# Designing an antibody Fv against a halobacterial output domain

The target was the halobacterial output domain-containing protein from *Halococcoides cellulosivorans*.

Target sequence (residues written without a prefix): MAPSTAVVETVAYATDRDPTTLDPLYEAIDPDALDRLIRSSADRSAEAVVRFSYLDCTITVRADGTVVVDR

Starting Fv (heavy chain H:, light chain L:, each numbered sequentially): VH: EVKLEESGGGLVQPGGSMKLSCVASRFPLELLTINWVRQSPEKGLEWVAQIKTAVKGLATHYAESVKGRFTISRDDSKSSVYLQMNNLRAEDTGIYYCTGPNGRNWGQGTLVTVSA VL: DIVMTQAAPSVPVTPGESVSISCRSSKSLLDSNGYTKLYWFLQRPGQSPQLLIYRASNRASGVPDRFSGSGSGTAFTLRISRVEAEDVGVYYCMQTLEFPYTFGAGTKLELK

The predicted pose of the binder on its target:
Amino acid sequence: MAPSTAVVETVAYATDRDPTTLDPLYEAIDPDALDRLIRSSADRSAEAVVRFSYLDCTITVRADGTVVVDR
Amino acid sequence: EVKLEESGGGLVQPGGSMKLSCVASRFPLELLTINWVRQSPEKGLEWVAQIKTAVKGLATHYAESVKGRFTISRDDSKSSVYLQMNNLRAEDTGIYYCTGPNGRNWGQGTLVTVSA
Amino acid sequence: DIVMTQAAPSVPVTPGESVSISCRSSKSLLDSNGYTKLYWFLQRPGQSPQLLIYRASNRASGVPDRFSGSGSGTAFTLRISRVEAEDVGVYYCMQTLEFPYTFGAGTKLELK
């Protein structure tokens, strides 16, 4: 699962909303750029952490593709 | 949250040139489409230019009033976006902001004054 | 170009009361995916604009729930309930349906 898709689905679960009704992620960031960044970080063996706001949640994406959502 | 900081403004004569910088910190610039928006008492808020991410081919767009005179560019390795402004006119006077997508983030602005 | 009209240049309000600010567009702001590309900003004195409402009705992160947006098509409203002193400033609407992106002329909220 691409990190950008995982962000949307994790937020949908955390907020008890249908993922198809959520705001598009590109309102905050470029989802294709996020996926590219995480893929290249894993290749370098260095942890990369990206943190941003989406739908009143704080989103953290790690180099291994793990998505953490804090309300 | 991304922090955007503009610099490079100042006083310039008509026909002159100036280059503005926008430095991003606390967040990878490479994830963001960036716009320049200017503000003047006469025209209010006015969108000037946009640059997409590298994944989107660094595509650019300009307001008609600045086409051919202004060039937006980015260097993600320096976390920076630039606005090269040539052949400046009095109507270009204003506070220039760099912003994230759809105005989500705004810098503090940098003042450009074009006056004889 | 899409013209954004904020008919009222200023709106006086008594602290604690509610106020509405109007914005109209010269064409529908509904995109082909069903999103309304209308955004509201507040610029407090001496500060940069800040996003309040995205896509007509959604509050940006950290914006108090006394701010709400409504409307569709060509007519939009920003409502502020229980106005506080910190709400003083100029409110702008913006469309991002088409280039060039365009703003309304602004509506200044003033305390009586």

All structures and binding effects described here were inferred by computation, not observed in experiments.

## Contacts around Pro24, Ile29 and Asp30

The first step changed H:Leu32 to Phe (CDR-H1), L:Tyr35 to Asn (CDR-L1) and L:Ser61 to Asn (CDR-L2), giving a poorer predicted binder. H:Leu32 had rested against Ile29 and L:Tyr35 against Pro24, while L:Ser61 only grazed the target. The variant could not be placed reliably, so crowding by Phe and loss of the tyrosine ring remained possible explanations only. The starting design stayed the current lead.

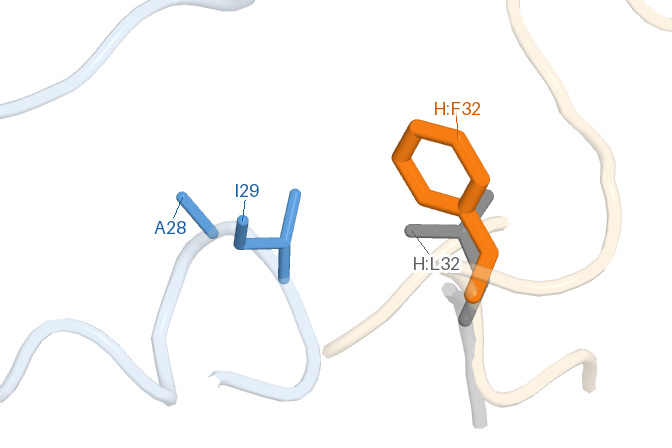
H:Leu32 to Phe beside Ala28 and Ile29, with the old side chain in gray, the new one in orange and target residues in blue. Throughout, dashed lines are the polar contacts of just the one model drawn; the text goes by what most predictions agree on, which may be fewer bonds.

Changing H:Thr53 to Val (CDR-H2) and L:Asn58 to Pro (CDR-L2) was predicted to be neutral. Valine, shaped like threonine but lacking its hydroxyl, lost the hydrogen bond to Asp30 and lay against Asp30 and Ala33. Position L:58 hardly reached Asp23 either way. Added nonpolar contact may have offset the lost bond. Neither replacement was kept.

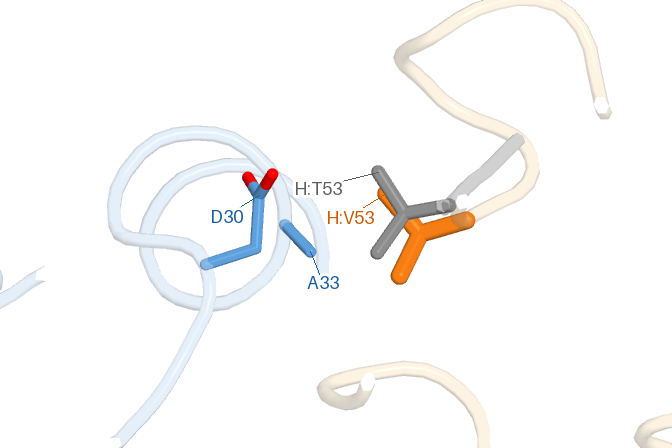
H:Thr53 to Val beside Asp30 and Ala33.

## CDR-H1 and the surface around Leu34 and Leu37

The next step combined H:Leu31 to Arg (CDR-H1), L:Lys37 to Thr (CDR-L1) and L:Ser61 to Trp, and was predicted to be severely deleterious. H:Leu31 had nestled among Ala33, Leu34, Leu37 and Val50, its backbone hydrogen-bonded to that of Asp30. L:Lys37 had formed a salt bridge with Glu27. No dependable complex emerged and the variant was dropped. A charge in that greasy patch was a plausible cause, though not an isolated one.

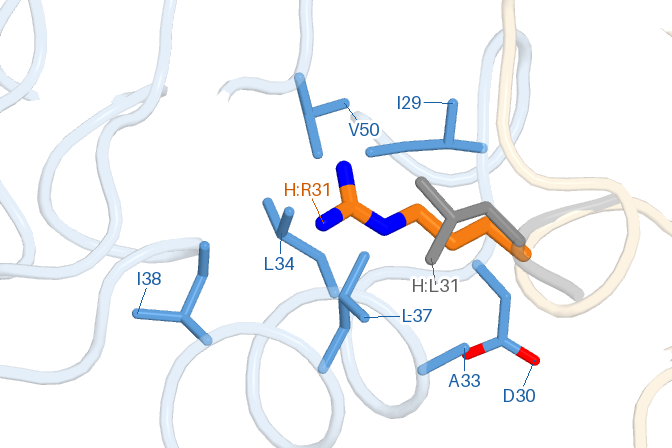
H:Leu31 to Arg, overlaid on the earlier pose near Ala33, Leu34, Leu37 and Val50.

Combining H:Pro28 to Glu (CDR-H1), H:Leu31 to Arg and L:Tyr54 to Arg (framework) was expected to give a much weaker binder. H:Pro28 had touched Leu37, and L:Tyr54 had hydrogen-bonded to Asp23. This variant also lacked a trustworthy pose and was discarded. It put further charge beside the nonpolar patch, which probably suited it poorly.

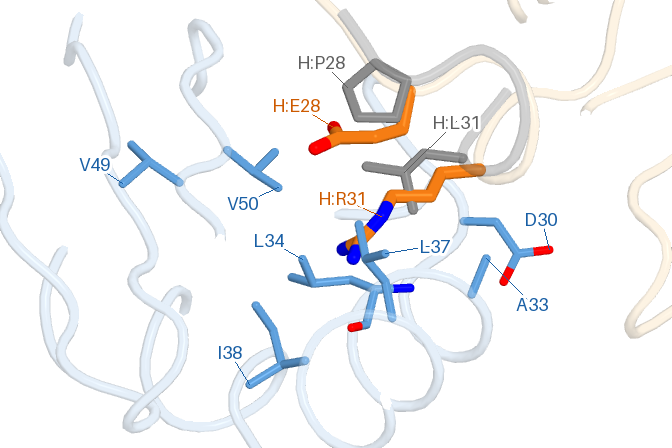
H:Leu31 to Arg and H:Pro28 to Glu, overlaid on the earlier pose near Leu34, Leu37 and Val50.

H:Leu31 to Pro with L:Tyr54 to His was predicted to be damaging. Proline kept the backbone bond to Asp30 and the contact with Ala33, but no longer reached Leu34, Leu37 or Val50. The shorter histidine lost the hydrogen bond to Asp23. Either loss could have mattered, and the current lead was unchanged.

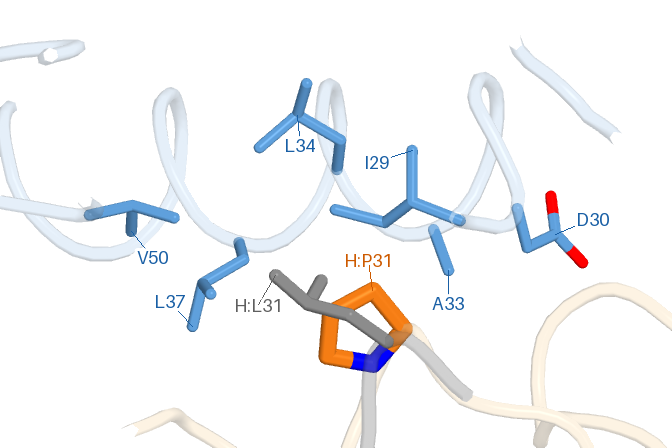
H:Leu31 to Pro beside Asp30, Ala33, Leu34, Leu37 and Val50.

On its own, H:Leu31 to Ile made a better predicted binder. Isoleucine kept all of leucine's contacts, including the backbone bond, and added Ile29. Branching closer to the backbone apparently let an equally large hydrophobic side chain fill the patch more completely. This design became the current lead.

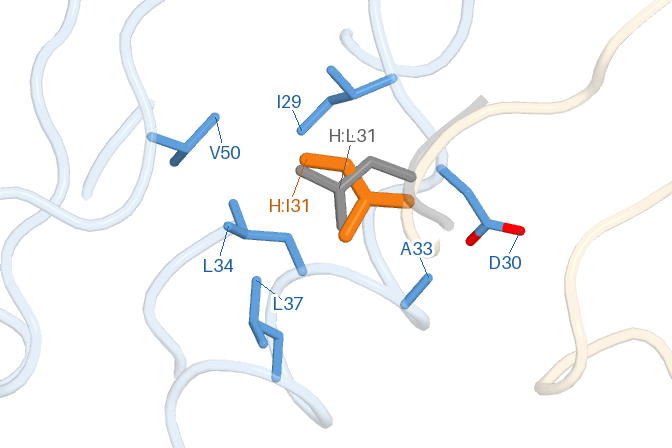
H:Leu31 to Ile among Ile29, Ala33, Leu34, Leu37 and Val50.

## The stretch from Asp23 to Arg36

H:Lys52 to Asn (CDR-H2) together with H:Pro101 to Gln (CDR-H3) was predicted to be beneficial. Position H:52 went from no lasting contact to a faint one with Asp30. Where proline had only skimmed Tyr26, Glu27 and Ala28, glutamine hydrogen-bonded to the Tyr26 backbone and lay against Ile29. Its reach and amide group offered a likely explanation, although it was not tested alone. Both replacements were carried forward.

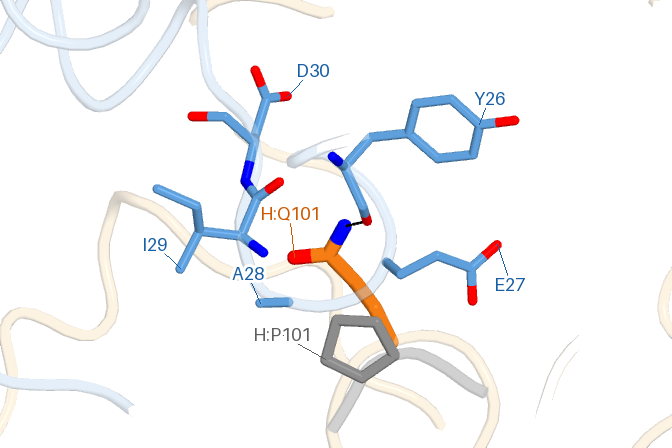
H:Pro101 to Gln beside Tyr26, Glu27, Ala28 and Ile29.

A much poorer predicted binder came from H:Val55 to Tyr (CDR-H2) and L:Asn58 to Lys. Tyrosine touched Asp32, Ala33 and Arg36 just as valine had, and lysine gained a salt bridge to Asp23. These contacts did not explain the result, and the pair was set aside.

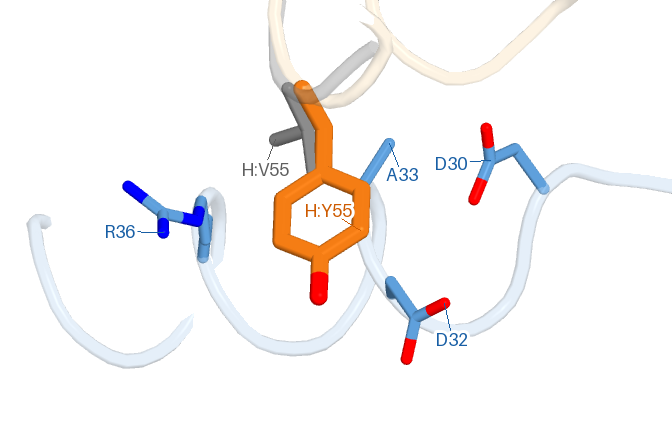
H:Val55 to Tyr beside Asp32, Ala33 and Arg36.

The following step made H:Glu30 to Ala (CDR-H1), H:Asn102 to Phe (CDR-H3) and L:Arg55 to Tyr (CDR-L2), and was predicted to be advantageous. Alanine gave up glutamate's contact with Leu37. Phenylalanine traded a hydrogen bond to Glu27 for packing against Tyr26 and Glu27. Tyrosine lost arginine's salt bridges to Asp23 and Glu27, but still covered Pro24 and Glu27 and hydrogen-bonded to the latter.

Nearby, L:Lys37 lost its salt bridge and L:Asn58 gained a hydrogen bond to Asp23. This acidic surface seemed to suit aromatic rings and neutral donors, perhaps because burying charges costs them their water. All three replacements entered the current lead, with no way to divide the credit.

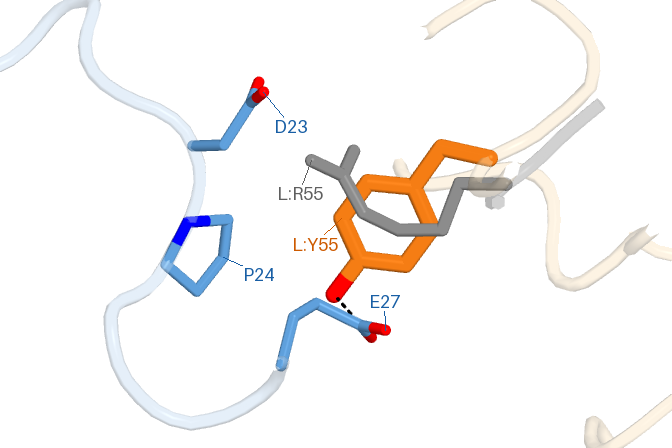
L:Arg55 to Tyr beside Asp23, Pro24 and Glu27.

H:Ile31 to Leu with L:Tyr55 to Arg, both reversions, was expected to yield a far weaker binder. The salt bridges returned, but H:31 and H:Leu32 lost touch with Ile29, and H:Thr33 lost a hydrogen bond to Tyr26. Leucine had already compared unfavorably with isoleucine, so arginine's share was uncertain. The current lead kept Ile and Tyr.

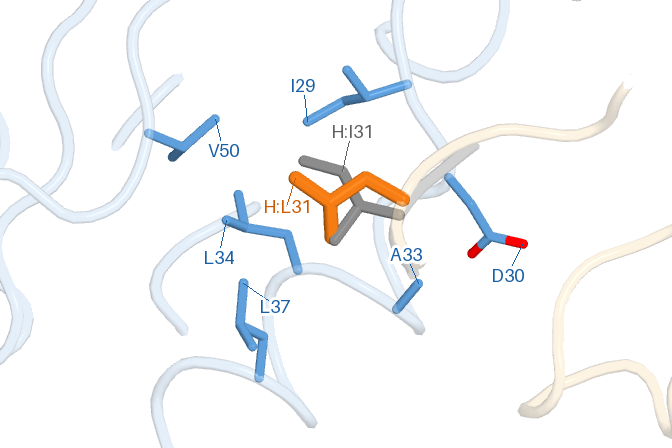
H:Ile31 to Leu among Ile29, Ala33, Leu34, Leu37 and Val50.

Within CDR-H2, H:Asn52 to Pro and H:Val55 to Pro were predicted to be strongly deleterious. The asparagine had only brushed Tyr26 and Asp30, while the valine sat against Asp32, Ala33 and Arg36. The variant had no reliable placement and was not retained. Proline restricts the backbone, so the pair may have distorted the loop.

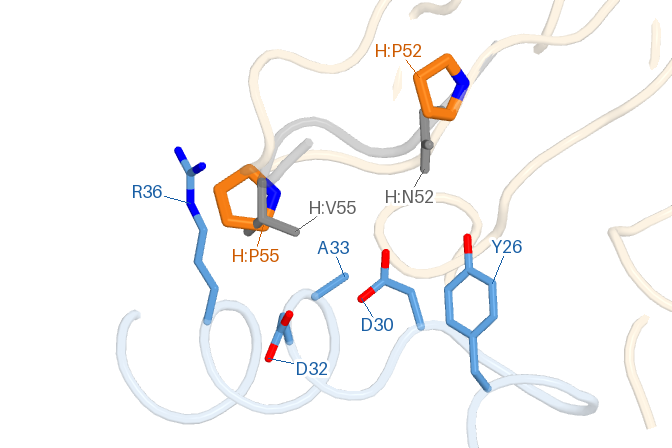
H:Asn52 to Pro and H:Val55 to Pro, overlaid on the earlier pose near Asp30, Asp32, Ala33 and Arg36.

## Aromatic side chains facing Val50 and Glu27

H:Phe27 to Trp (CDR-H1), made alone, produced a poorer predicted binder. Phenylalanine had fitted against Ile29, Val50 and Phe52, whereas tryptophan exchanged Val50 for Ser53. H:Ile31 gained Phe52 but lost Leu37 and Val50, and the H:Thr33 bond to Tyr26 disappeared. The larger ring seemed to shift its neighbors, at a cost that new polar contacts elsewhere did not repay. Phenylalanine stayed.

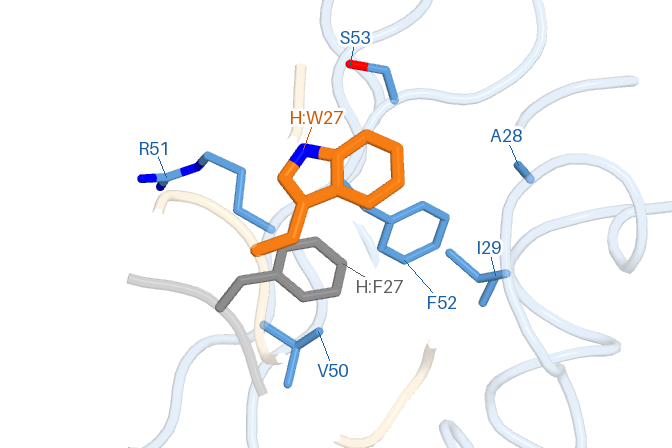
H:Phe27 to Trp beside Ile29, Val50, Phe52 and Ser53.

Pairing L:Tyr39 to Phe (CDR-L1) with L:Tyr54 to Leu was expected to give a weaker binder. The tyrosines had hydrogen-bonded to Glu27 and Asp23, respectively. Phenylalanine made no lasting contact, leucine touched only Glu27, and H:Gln101 lost its bond to the Tyr26 backbone. The hydroxyls probably mattered as partners for the carboxylates, and both tyrosines were retained.

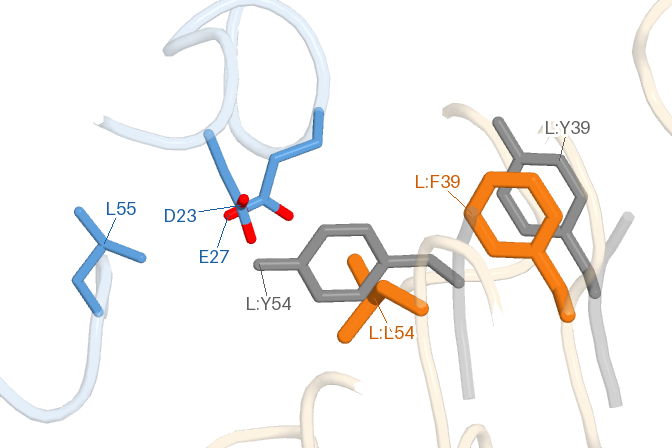
L:Tyr39 to Phe and L:Tyr54 to Leu near Asp23 and Glu27.

## Heavy-chain contacts from Ala28 to Ser53

H:Ile31 to Thr, L:Tyr54 to Phe and L:Asn58 to Arg were together predicted to be highly damaging. They put a smaller, polar residue in the hydrophobic patch and altered both hydrogen-bond partners of Asp23. With no credible pose, the cause could not be located, and none was kept.

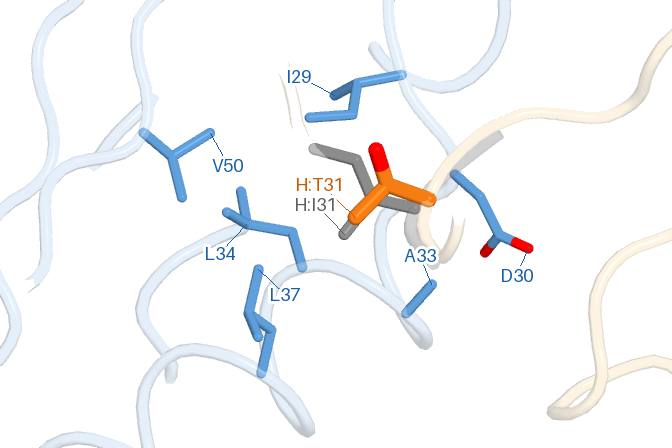
H:Ile31 to Thr near Ile29, Leu34, Leu37 and Val50.

Changing H:Asn52 to Met and H:Arg104 to Ser (CDR-H3) gave a far poorer predicted binder. Arginine had lain along Ala28 and hydrogen-bonded to the Ser53 backbone. Neither new residue held a contact, and H:Gln101 slipped off Ala28 and Ile29. Serine was probably too short to do arginine's job, though methionine may have contributed. The current lead stood.

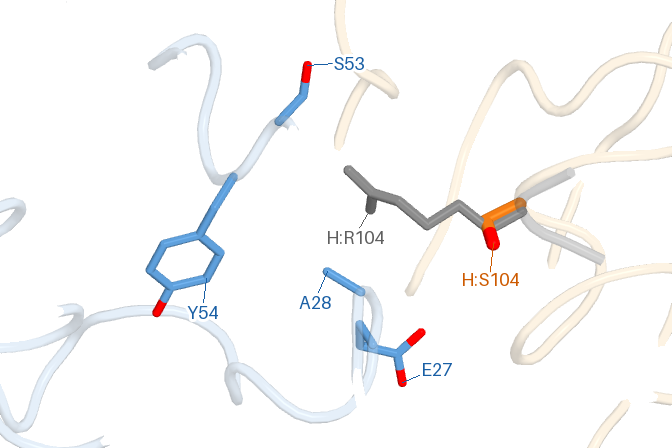
H:Arg104 to Ser near Ala28 and Ser53.

H:Leu32 to Lys with L:Asn58 to Gln was predicted to be very deleterious. Lysine swapped nonpolar contact with Ile29 for a hydrogen bond to the Ala28 backbone, and glutamine lost the bond to Asp23. H:Arg104 left Ala28 and Ser53 and, like L:Lys37, formed a salt bridge with Glu27. Those charge pairs apparently could not make up for the losses, and the variant was dropped.

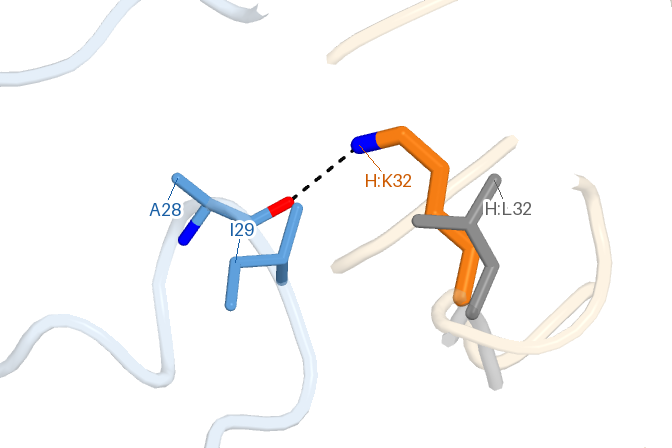
H:Leu32 to Lys beside Ala28 and Ile29.

The combination of H:Phe27 to Trp, H:Pro28 to Ile and L:Ser61 to Pro was predicted to be tolerated, with no clear gain. Tryptophan moved to Leu37 and Ala48, isoleucine kept Val50 but lost Leu37, and proline met Ser53. L:Gly62 gained a backbone hydrogen bond to Asp56, while H:Thr33 and H:Arg104 lost their hydrogen bonds. The accompanying replacements may have offset tryptophan's earlier cost, but the current lead remained.

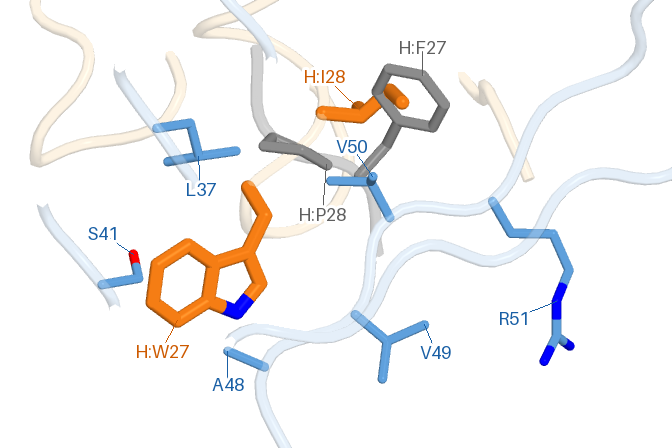
H:Phe27 to Trp and H:Pro28 to Ile near Leu37, Ala48 and Val50, with the old binder overlaid on the new pose.

## The whole interface

The best design carried H:Glu30 to Ala, H:Leu31 to Ile, H:Lys52 to Asn, H:Pro101 to Gln, H:Asn102 to Phe and L:Arg55 to Tyr. It was a far better predicted binder than the start, with a confidently modelled interface.

Final sequence: VH: EVKLEESGGGLVQPGGSMKLSCVASRFPLAILTINWVRQSPEKGLEWVAQINTAVKGLATHYAESVKGRFTISRDDSKSSVYLQMNNLRAEDTGIYYCTGQFGRNWGQGTLVTVSA VL: DIVMTQAAPSVPVTPGESVSISCRSSKSLLDSNGYTKLYWFLQRPGQSPQLLIYYASNRASGVPDRFSGSGSGTAFTLRISRVEAEDVGVYYCMQTLEFPYTFGAGTKLELK

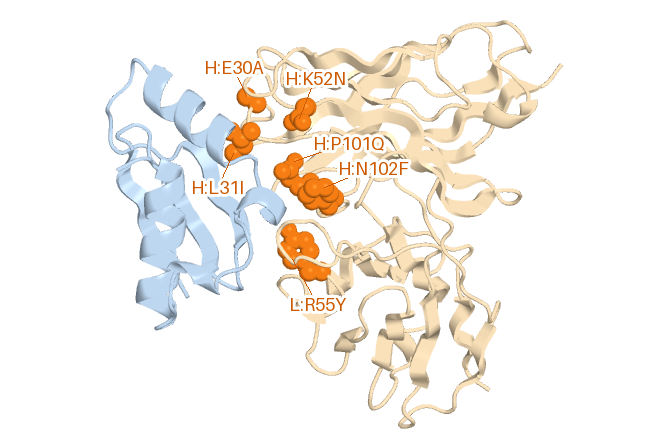
The final complex, with the target in pale blue, the binder in pale orange and side chains differing from the start as orange spheres.

The predictions favored closely fitted hydrophobic side chains over Ile29, Ala33, Leu34, Leu37, Val50 and Phe52. The clearest preferences were Ile at H:31 and Phe at H:27, each tested alone, with Pro at H:28 and Leu at H:32 alongside them.

Around Asp23, Pro24, Tyr26 and Glu27, they favored designs with aromatic rings and neutral hydrogen-bond donors: tyrosines at L:35, L:39, L:54 and L:55, Asn at L:58, Gln at H:101 and Phe at H:102. Positive charge still had a place, with H:Lys56 pairing with Asp30 and Asp32, and H:Arg104 reaching the Ser53 backbone. Most of this evidence came from combined replacements.

The predictions argued against charged, polar or short residues in the hydrophobic patch, paired prolines in CDR-H2, shortening H:Arg104, and removing the tyrosine hydroxyls facing Asp23 and Glu27. They also discouraged trading close packing for extra salt bridges, however inviting the acidic surface looked.